User: The target is a DUF4440 domain-containing protein from Erythrobacteraceae.

Target sequence: MQSYNAGDAEAAARHYAPDAFVFIPGQELRTGRDEIRANISRFMADPNFALAYENERLDVAASNDLAYSRGLLTVSYTDPATDAVRTIQSHYLLVMRRDPNDGWQVVQDISF

Starting nanobody, numbered sequentially along the chain: QVQLVESGGGLVQAGGSLRLSCAASGRTRSLDAVGWFRQAQGKEREFVATISWNGGSTYYTNSVKGRFTISRDDATNTVYLQMNSLKPEDTAIYYCAAILSFFSIPPSIPDFYDYWGQGTQVTVSS

This is the structural model for those sequences.
């Protein structure tokens, strides 16, 4: 299984724009890097947590300042009711914006 | 942390071949993908190829399709870039780069790669 530390959560959160949103079904909307990093840290604390993305579509605007990635998301986690590893499949949409100073950053991260 | 060390660069005549290696060490189980970028003098860094850590799926930029092959040896945590039919336009510093497995990543956008090697020079003489 994958192993993470606090530096991994910080690195992952820096890929998000300061005004980014994360939408996960059944969870409260998270906005901004602090809330997003806290959520990432909670996922990473689960030793059975794993994410896999399968990209189905990537389009980058001709202006090279907006892009989206869409596809399938597979997540594994420890089911708190049973302590067994549970794996679910869903879809994702990731919208990214290019900042002239900070490069490409995620602005919308949607699971559905 | 993950460390990436490239090797295998050098001087080769046009039409020749080189094999680049990227040895990954440290906490490699957290990676989603490892790939190669290159930067020619005076140009922006450009995507070459990437291989998914968990599924082995590969993706290549159009200018190298059919000439370059990316592969991985799981036992040694080493990613290879086999470069055949080399052209002077392939001259660049080649960088190995890696992505954490937490996020969905467009493979061609360098800004999302979390770890980078120091690079290895490839020079193709005409």
């Amino acid at each position: 299984m994958q192993s993470y530390n606090a530096g991994d959560a910080e690195a992952a959160a820096r890929h998000y724009a300061p005004d980014a949103f994360v939408f996960i079904p059944g969870q409260e909307l998270r906005t901004g890097r602090d809330e997003i990093r806290a959520n990432i840290s909670r996922f990473m604390a689960d030793p059975n947590f794993a994410l896999a993305y399968e990209n189905e579509r990537l389009d980058v605007a001709a202006s090279n300042d907006l892009a989206y990635s869409r596809g399938l998301l597979t997540v594994s986690y420890t089911d708190p009711a049973t302590d067994a590893v549970r794996t679910i499949q869903s879809h994702y949409l990731l919208v990214m914006r290019r900042d002239p100073n900070d490069g490409w950053q995620v602005v919308q991260d949607i699971s559905f | 942390q993950v460390q990436l060390v490239e090797s295998g660069g050098g001087l080769v005549q046009a039409g020749g071949s080189l094999r680049l290696s990227c040895a990954a060490s440290g906490r490699t189980r957290s990676l989603d993908a490892v790939g190669w970028f290159r930067q020619a003098q005076g140009k922006e860094r450009e995507f070459v190829a990437t291989i998914s850590w968990n599924g082995g799926s590969t993706y290549y930029t159009n200018s190298v399709k059919g000439r370059f092959t990316i592969s991985r040896d799981d036992a040694t945590n080493t990613v290879y870039l086999q470069m055949n039919s080399l052209k002077p336009e392939d001259t660049a510093i080649y960088y190995c780069a890696a992505i954490l497995s937490f996020f969905s990543i467009p493979p061609s956008i360098p800004d999302f790669y979390d770890y980078w090697g120091q690079g290895t020079q490839v020079t193709v003489s005409s």

Advisor: All structures and effects on binding discussed here come from computation, not from experiments.

User: With the starting nanobody as the working design, what do its CDR3 swaps Leu100Met and Ile109Thr do?

Advisor: The variant is a poorer predicted binder and is dropped. Leu100 rests against the target's Asp8 and Ile109 against its Trp104, but the variant cannot be placed reliably. Smaller, more polar threonine may suit the tryptophan less, though either swap could be responsible.

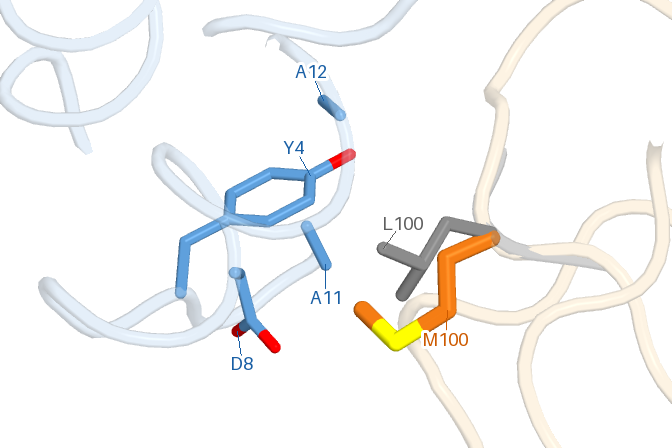
Leu100Met, laid onto the earlier pose near target Asp8 and Ala11, with the old side chain gray, the new one orange and target residues blue. Each close-up shows one of several predicted models, with close polar atoms joined by dashes; only those that persist from model to model count as bonds in the text.

User: What about Arg29Gln in CDR1 with Asn54Ser in CDR2?

Advisor: Predicted affinity is about the same, so neither is kept. Arg29's backbone hydrogen bond to target Gln2 gives way to a faint touch, and position 54 loses its marginal contact there. Binder Ser30 also leaves target Tyr4. These contacts seem dispensable at this stage.

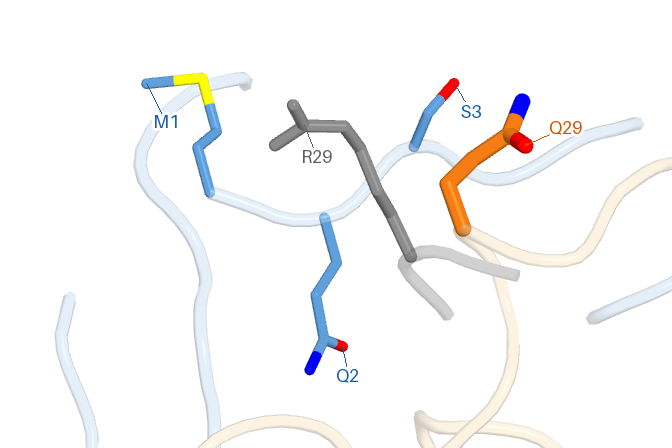
Arg29Gln beside target Met1, Gln2 and Ser3.

User: And Ser104Phe in CDR3?

Advisor: The prediction hardly moves, and serine stays. It sits against target Tyr53 and Tyr92, hydrogen bonding to the latter, whereas phenylalanine only grazes Tyr92 and Leu94. Binder Asp32 picks up Tyr53 while Phe102 loses target Met44, so gains and losses may cancel.

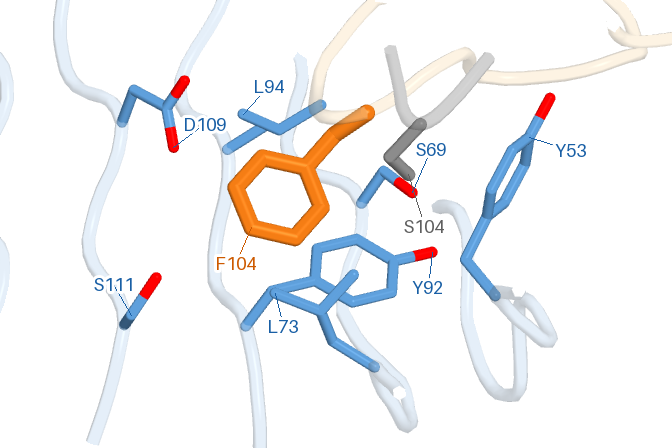
Ser104Phe among target Tyr53, Tyr92 and Leu94.

User: How does Leu31Phe in CDR1 fare?

Advisor: It comes out level in the prediction and is set aside. Neither side chain has a lasting contact with the target, which probably explains the indifference, although two contacts elsewhere lapse.

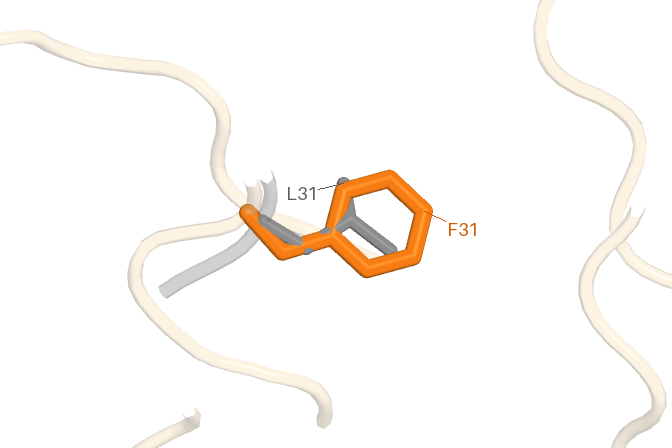
Leu31Phe, with no target residue close enough to draw.

User: What happens with Leu100Ile and Phe103Asn in CDR3?

Advisor: Predicted affinity increases, and both enter the working design. Leu100's contact with target Asp8 becomes a light brush of isoleucine along the helix from Asp8 to His15. Phe103 lay against target Tyr16, and asparagine hydrogen bonds to it. A polar partner may suit that tyrosine, but this trial cannot divide the credit.

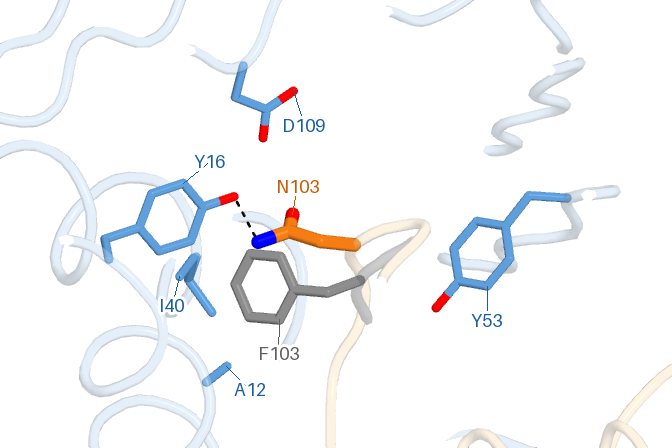
Phe103Asn near target Ala12 and Tyr16.

User: What about Ser108Thr with Asp111Tyr, also in CDR3?

Advisor: The pair comes out far behind in the prediction and is discarded. Ser108 only skims target Leu58, while Asp111 nestles against target Gly103 and Trp104 and hydrogen bonds to the latter's backbone. The variant has no dependable pose. Replacing that compact acceptor with a bulky ring is the likelier cause, though it is not isolated.

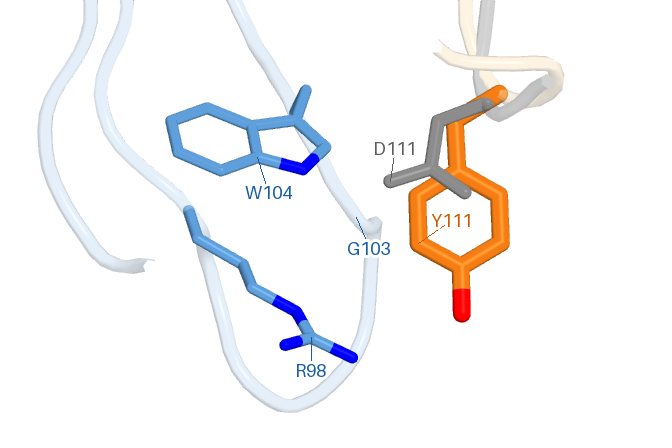
Asp111Tyr beside target Arg98, Gly103 and Trp104.

User: And Asn54Lys in CDR2?

Advisor: Predicted affinity is essentially unchanged, so asparagine remains. It grazes target Leu51, whereas the longer lysine reaches Tyr4 for a hydrogen bond. Binder Arg29 and Ile99 also gain contacts, yet the additions bring no clear benefit.

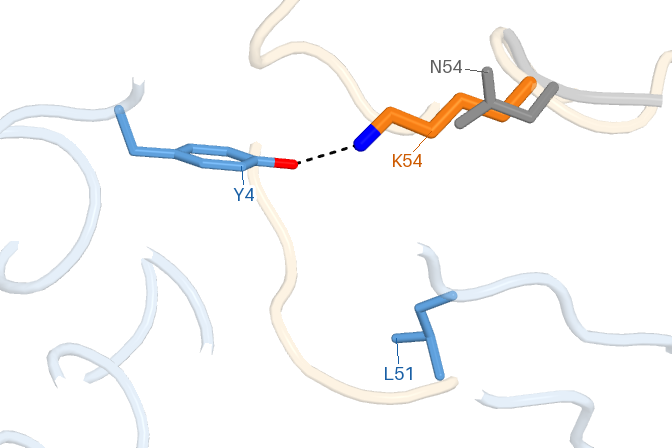
Asn54Lys with target Tyr4 and Leu51.

User: What do Ser101His and Ser104Leu do in CDR3?

Advisor: They are predicted to destabilize the complex and are dropped. Ser101 lightly touches target Ala12 and His15, and Ser104 lies against Tyr53 and Tyr92. The variant's placement is too uncertain to read contacts from. Crowding is possible, but phenylalanine was tolerated at 104, so bulk there is not a sufficient explanation.

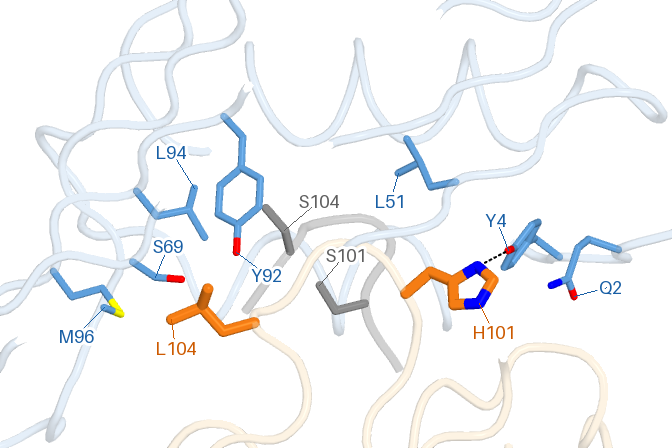
Ser104Leu and Ser101His, with target residues including Tyr4, Tyr92 and Leu94.

User: How about Phe112Tyr in CDR3?

Advisor: This is a far poorer predicted binder, so phenylalanine stays. Its ring fits among target His15, Met96, Trp104, Gln105 and Val106, and its backbone hydrogen bonds to His15. With tyrosine, no trustworthy pose emerges. The pocket presumably lacks room or a polar partner for the added hydroxyl.

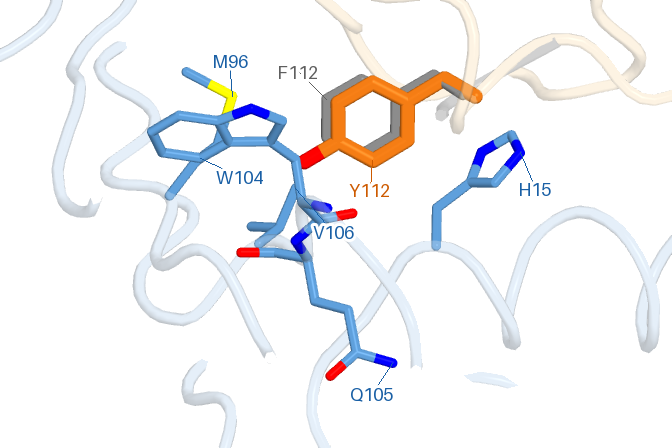
Phe112Tyr among target His15, Met96, Trp104, Gln105 and Val106.

User: And Ile100Tyr in CDR3?

Advisor: Predicted affinity decreases, and isoleucine is retained. Tyrosine presses against target Asp8 and Ala11, which isoleucine only brushes. The contacts don't explain the decline, but they show that closer contact need not help.

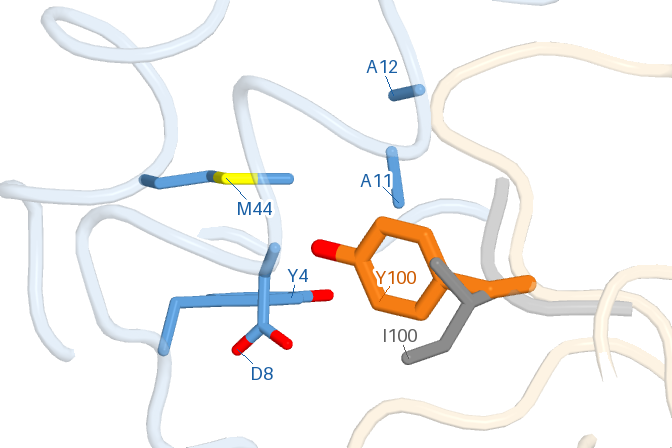
Ile100Tyr near target Asp8, Ala11 and Ala12.

User: What about Ser30Leu in CDR1 with Ser104Glu in CDR3?

Advisor: The variant comes out behind in the prediction and is not kept. Ser30 rests on target Tyr4, while leucine merely skims Asp8. Glu104 keeps target Tyr53 and Tyr92 and adds Leu73, but brings its negative charge near target Asp109. Repulsion, the lost Tyr4 contact or both could be to blame.

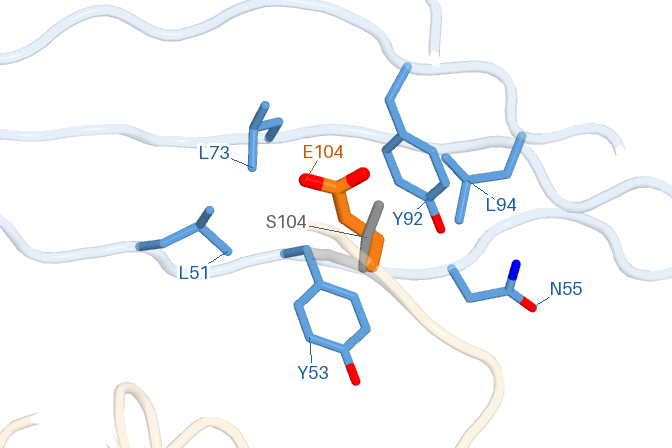
Ser104Glu among target Tyr53, Leu73 and Tyr92.

User: How does Ser52Asn in CDR2 fare?

Advisor: It gives a better predicted binder and joins the working design. Serine has no persistent target contact, whereas asparagine lies against target Tyr53 and hydrogen bonds to its backbone. The longer amide side chain apparently reaches a strand that serine cannot. Binder Arg29 also settles against target Gln2.

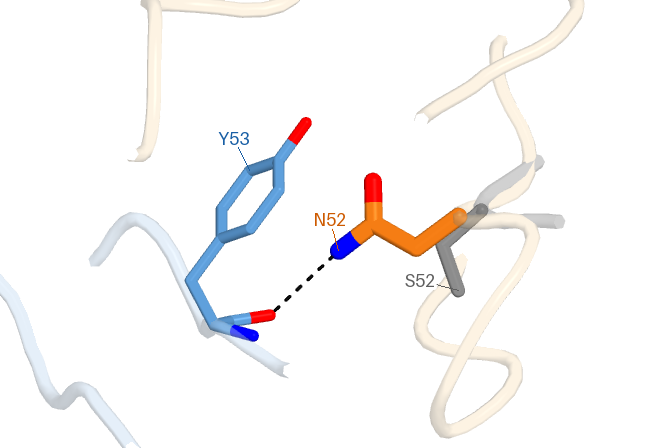
Ser52Asn beside target Tyr53.

User: And Ile105Val in CDR3?

Advisor: Predicted affinity increases greatly, and valine is carried forward. Both side chains contact target His15, but binder Asn103 now gains a hydrogen bond to that histidine too. Removing one carbon may let the loop seat better, so the benefit could lie in a neighbor's contact.

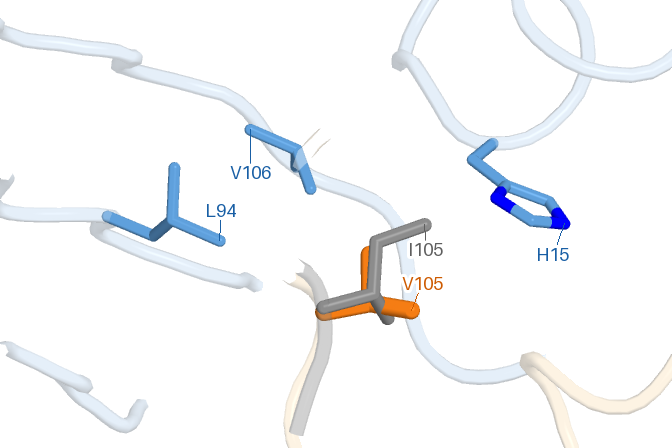
Ile105Val near target His15, Leu94 and Val106.

User: What does Arg27Trp do in CDR1?

Advisor: It is predicted to destabilize the complex, so arginine stays. Arg27 forms a salt bridge with target Asp8, hydrogen bonds to the Ser3 backbone and touches Asn5. Tryptophan keeps none of this. Binder Thr28 picks up Asn5, but hydrogen bonds from the loop to target Gln2 and Tyr4 vanish, suggesting that arginine anchors its neighbors.

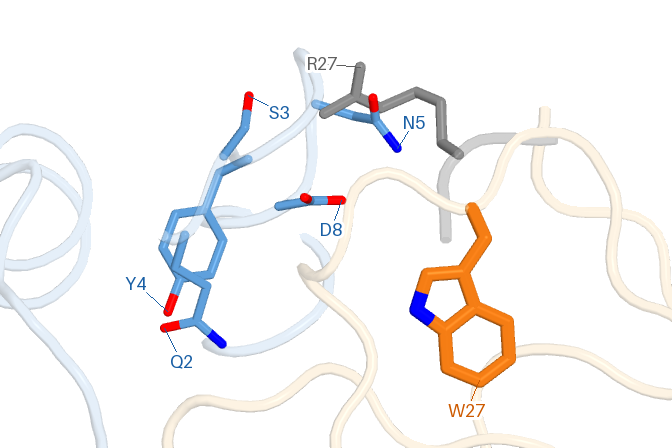
Arg27Trp near target Ser3, Asn5 and Asp8.

User: And Ser30Lys in the same loop?

Advisor: It comes out behind in the prediction and is dropped. Ser30 now touches target Tyr4 and Asp8 and hydrogen bonds to Asp8. Lysine keeps only Tyr4, which binder Arg29 loses. Despite the complementary charge, no salt bridge forms, so a short hydroxyl side chain seems to fit better.

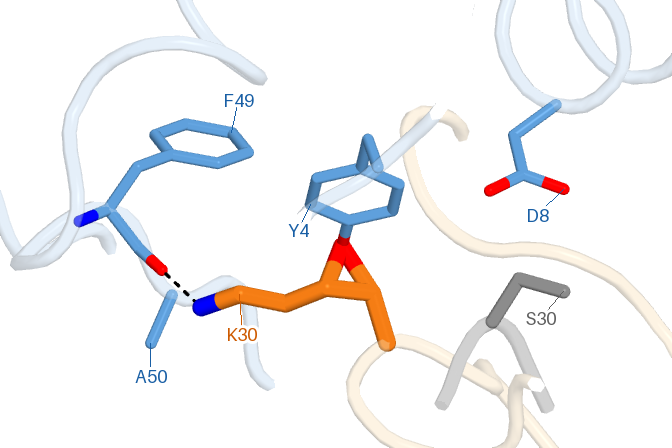
Ser30Lys beside target Tyr4 and Asp8.

User: What happens with Asn103Phe, restoring the original CDR3 residue?

Advisor: Predicted affinity decreases sharply, and asparagine remains. Phenylalanine touches target Ala12, His15, Tyr16 and Val106, but cannot make asparagine's hydrogen bond to His15. The pose shifts, forming new hydrogen bonds elsewhere while CDR1 loses contacts with target Gln2. This lone swap supports a small polar residue at 103, at least in the working design.

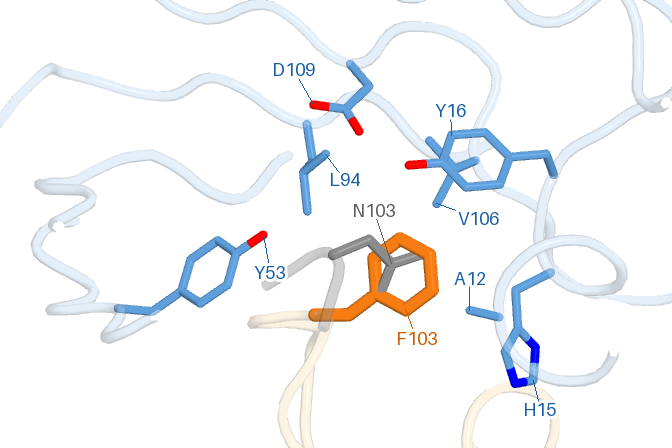
Asn103Phe among target Ala12, His15, Tyr16 and Val106.

User: What about Arg27Ser in CDR1 with Asp114Ile in CDR3?

Advisor: The result is a much poorer predicted binder, and both are discarded. Ser27 only brushes the target, losing the Asp8 salt bridge and Ser3 hydrogen bond. Ile114 touches target Ala11 and His15 but gives up aspartate's hydrogen bond to His15, and binder Asn103 loses its own. Two polar anchors seem to weaken, in unknown proportion.

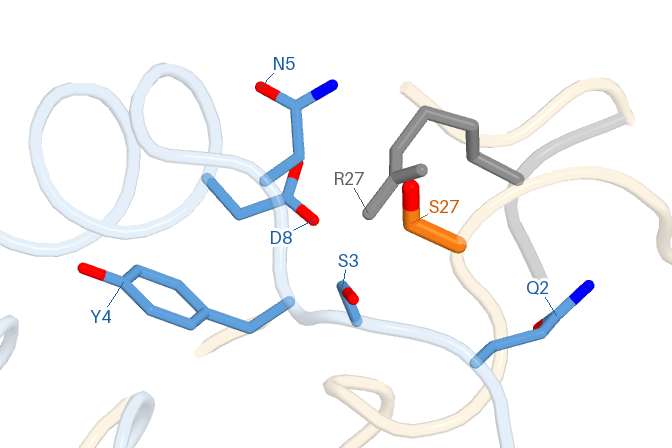
Arg27Ser near target Ser3, Asn5 and Asp8.

User: And Ile99Pro with Pro107Tyr in CDR3?

Advisor: They are predicted to destabilize the complex and are not adopted. Ile99 grazes target His15 and Pro107 rests on target Asn55, while neither replacement holds a contact. Binder Asn103 and Val105 gain contacts, but CDR1 loses several with target Gln2. Adding one proline and removing another may reshape the loop.

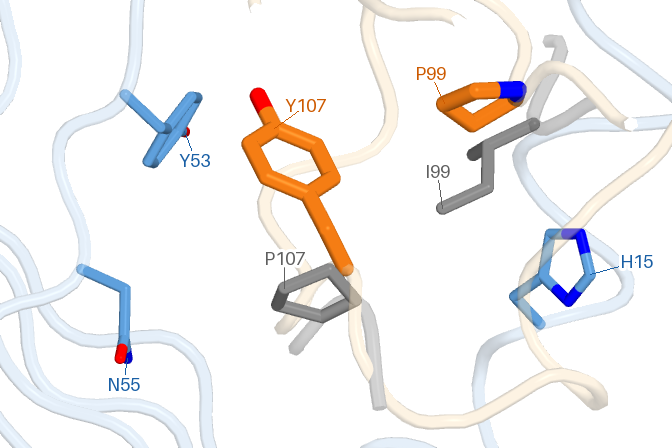
Pro107Tyr and Ile99Pro, with target His15, Tyr53 and Asn55.

User: How do Ser57Lys in CDR2 and Phe102Leu in CDR3 fare?

Advisor: Predicted affinity holds roughly steady, so the working design stands. Ser57 skims target Tyr53 and Glu54, and lysine forms a salt bridge with Glu54. Leu102 keeps target Phe49 but trades Ile40 and Leu51 for Tyr4 and Met44. The swaps may offset each other, or both may be neutral.

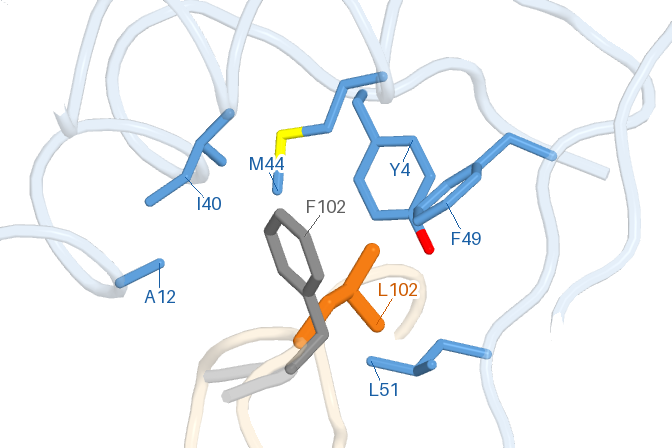
Phe102Leu among target Tyr4, Ile40, Met44, Phe49 and Leu51.

User: Which design is best overall?

Advisor: The working design carrying Ser52Asn, Leu100Ile, Phe103Asn and Ile105Val is a far better predicted binder than the start, with a confidently modelled interface.

Final sequence: QVQLVESGGGLVQAGGSLRLSCAASGRTRSLDAVGWFRQAQGKEREFVATINWNGGSTYYTNSVKGRFTISRDDATNTVYLQMNSLKPEDTAIYYCAAIISFNSVPPSIPDFYDYWGQGTQVTVSS

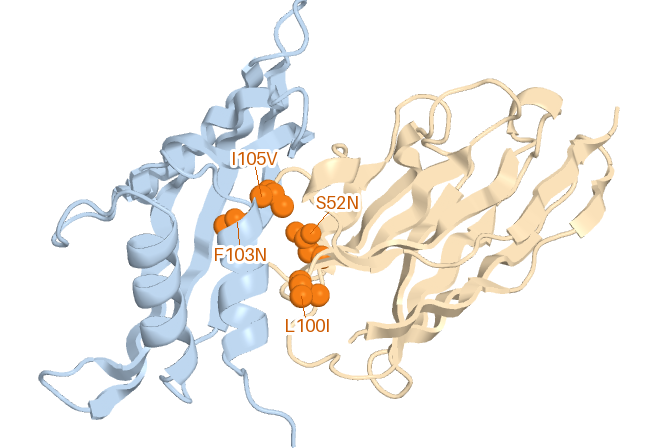
The final complex, with the target pale blue, the binder pale orange and side chains that differ from the start as orange spheres.

User: What does this target want from a binder?

Advisor: The predictions favor a closely fitted CDR3 around target His15, with phenylalanine at binder position 112 in the neighboring pocket, asparagine at 103 for a hydrogen bond and valine rather than isoleucine at 105. Binder Asp111 and Asp114 bond to the target's Trp104 backbone and His15, and look worth keeping, though each was changed only in a pair. Nonpolar Phe102, Pro106 and Ile109 cover the target's hydrophobic patches.

In CDR1, the predictions favor arginine at 27 and serine at 30, both engaging target Asp8. In CDR2, they favor asparagine at 52, reaching the target's Tyr53 backbone. Binder positions 31 and 54 appear tolerant.

They argue against tyrosine at 100 or 112, phenylalanine at 103, lysine at 30, removing the arginine at 27 and, less certainly, a negative charge at 104. Here they tend to reward small, well-placed side chains over added bulk.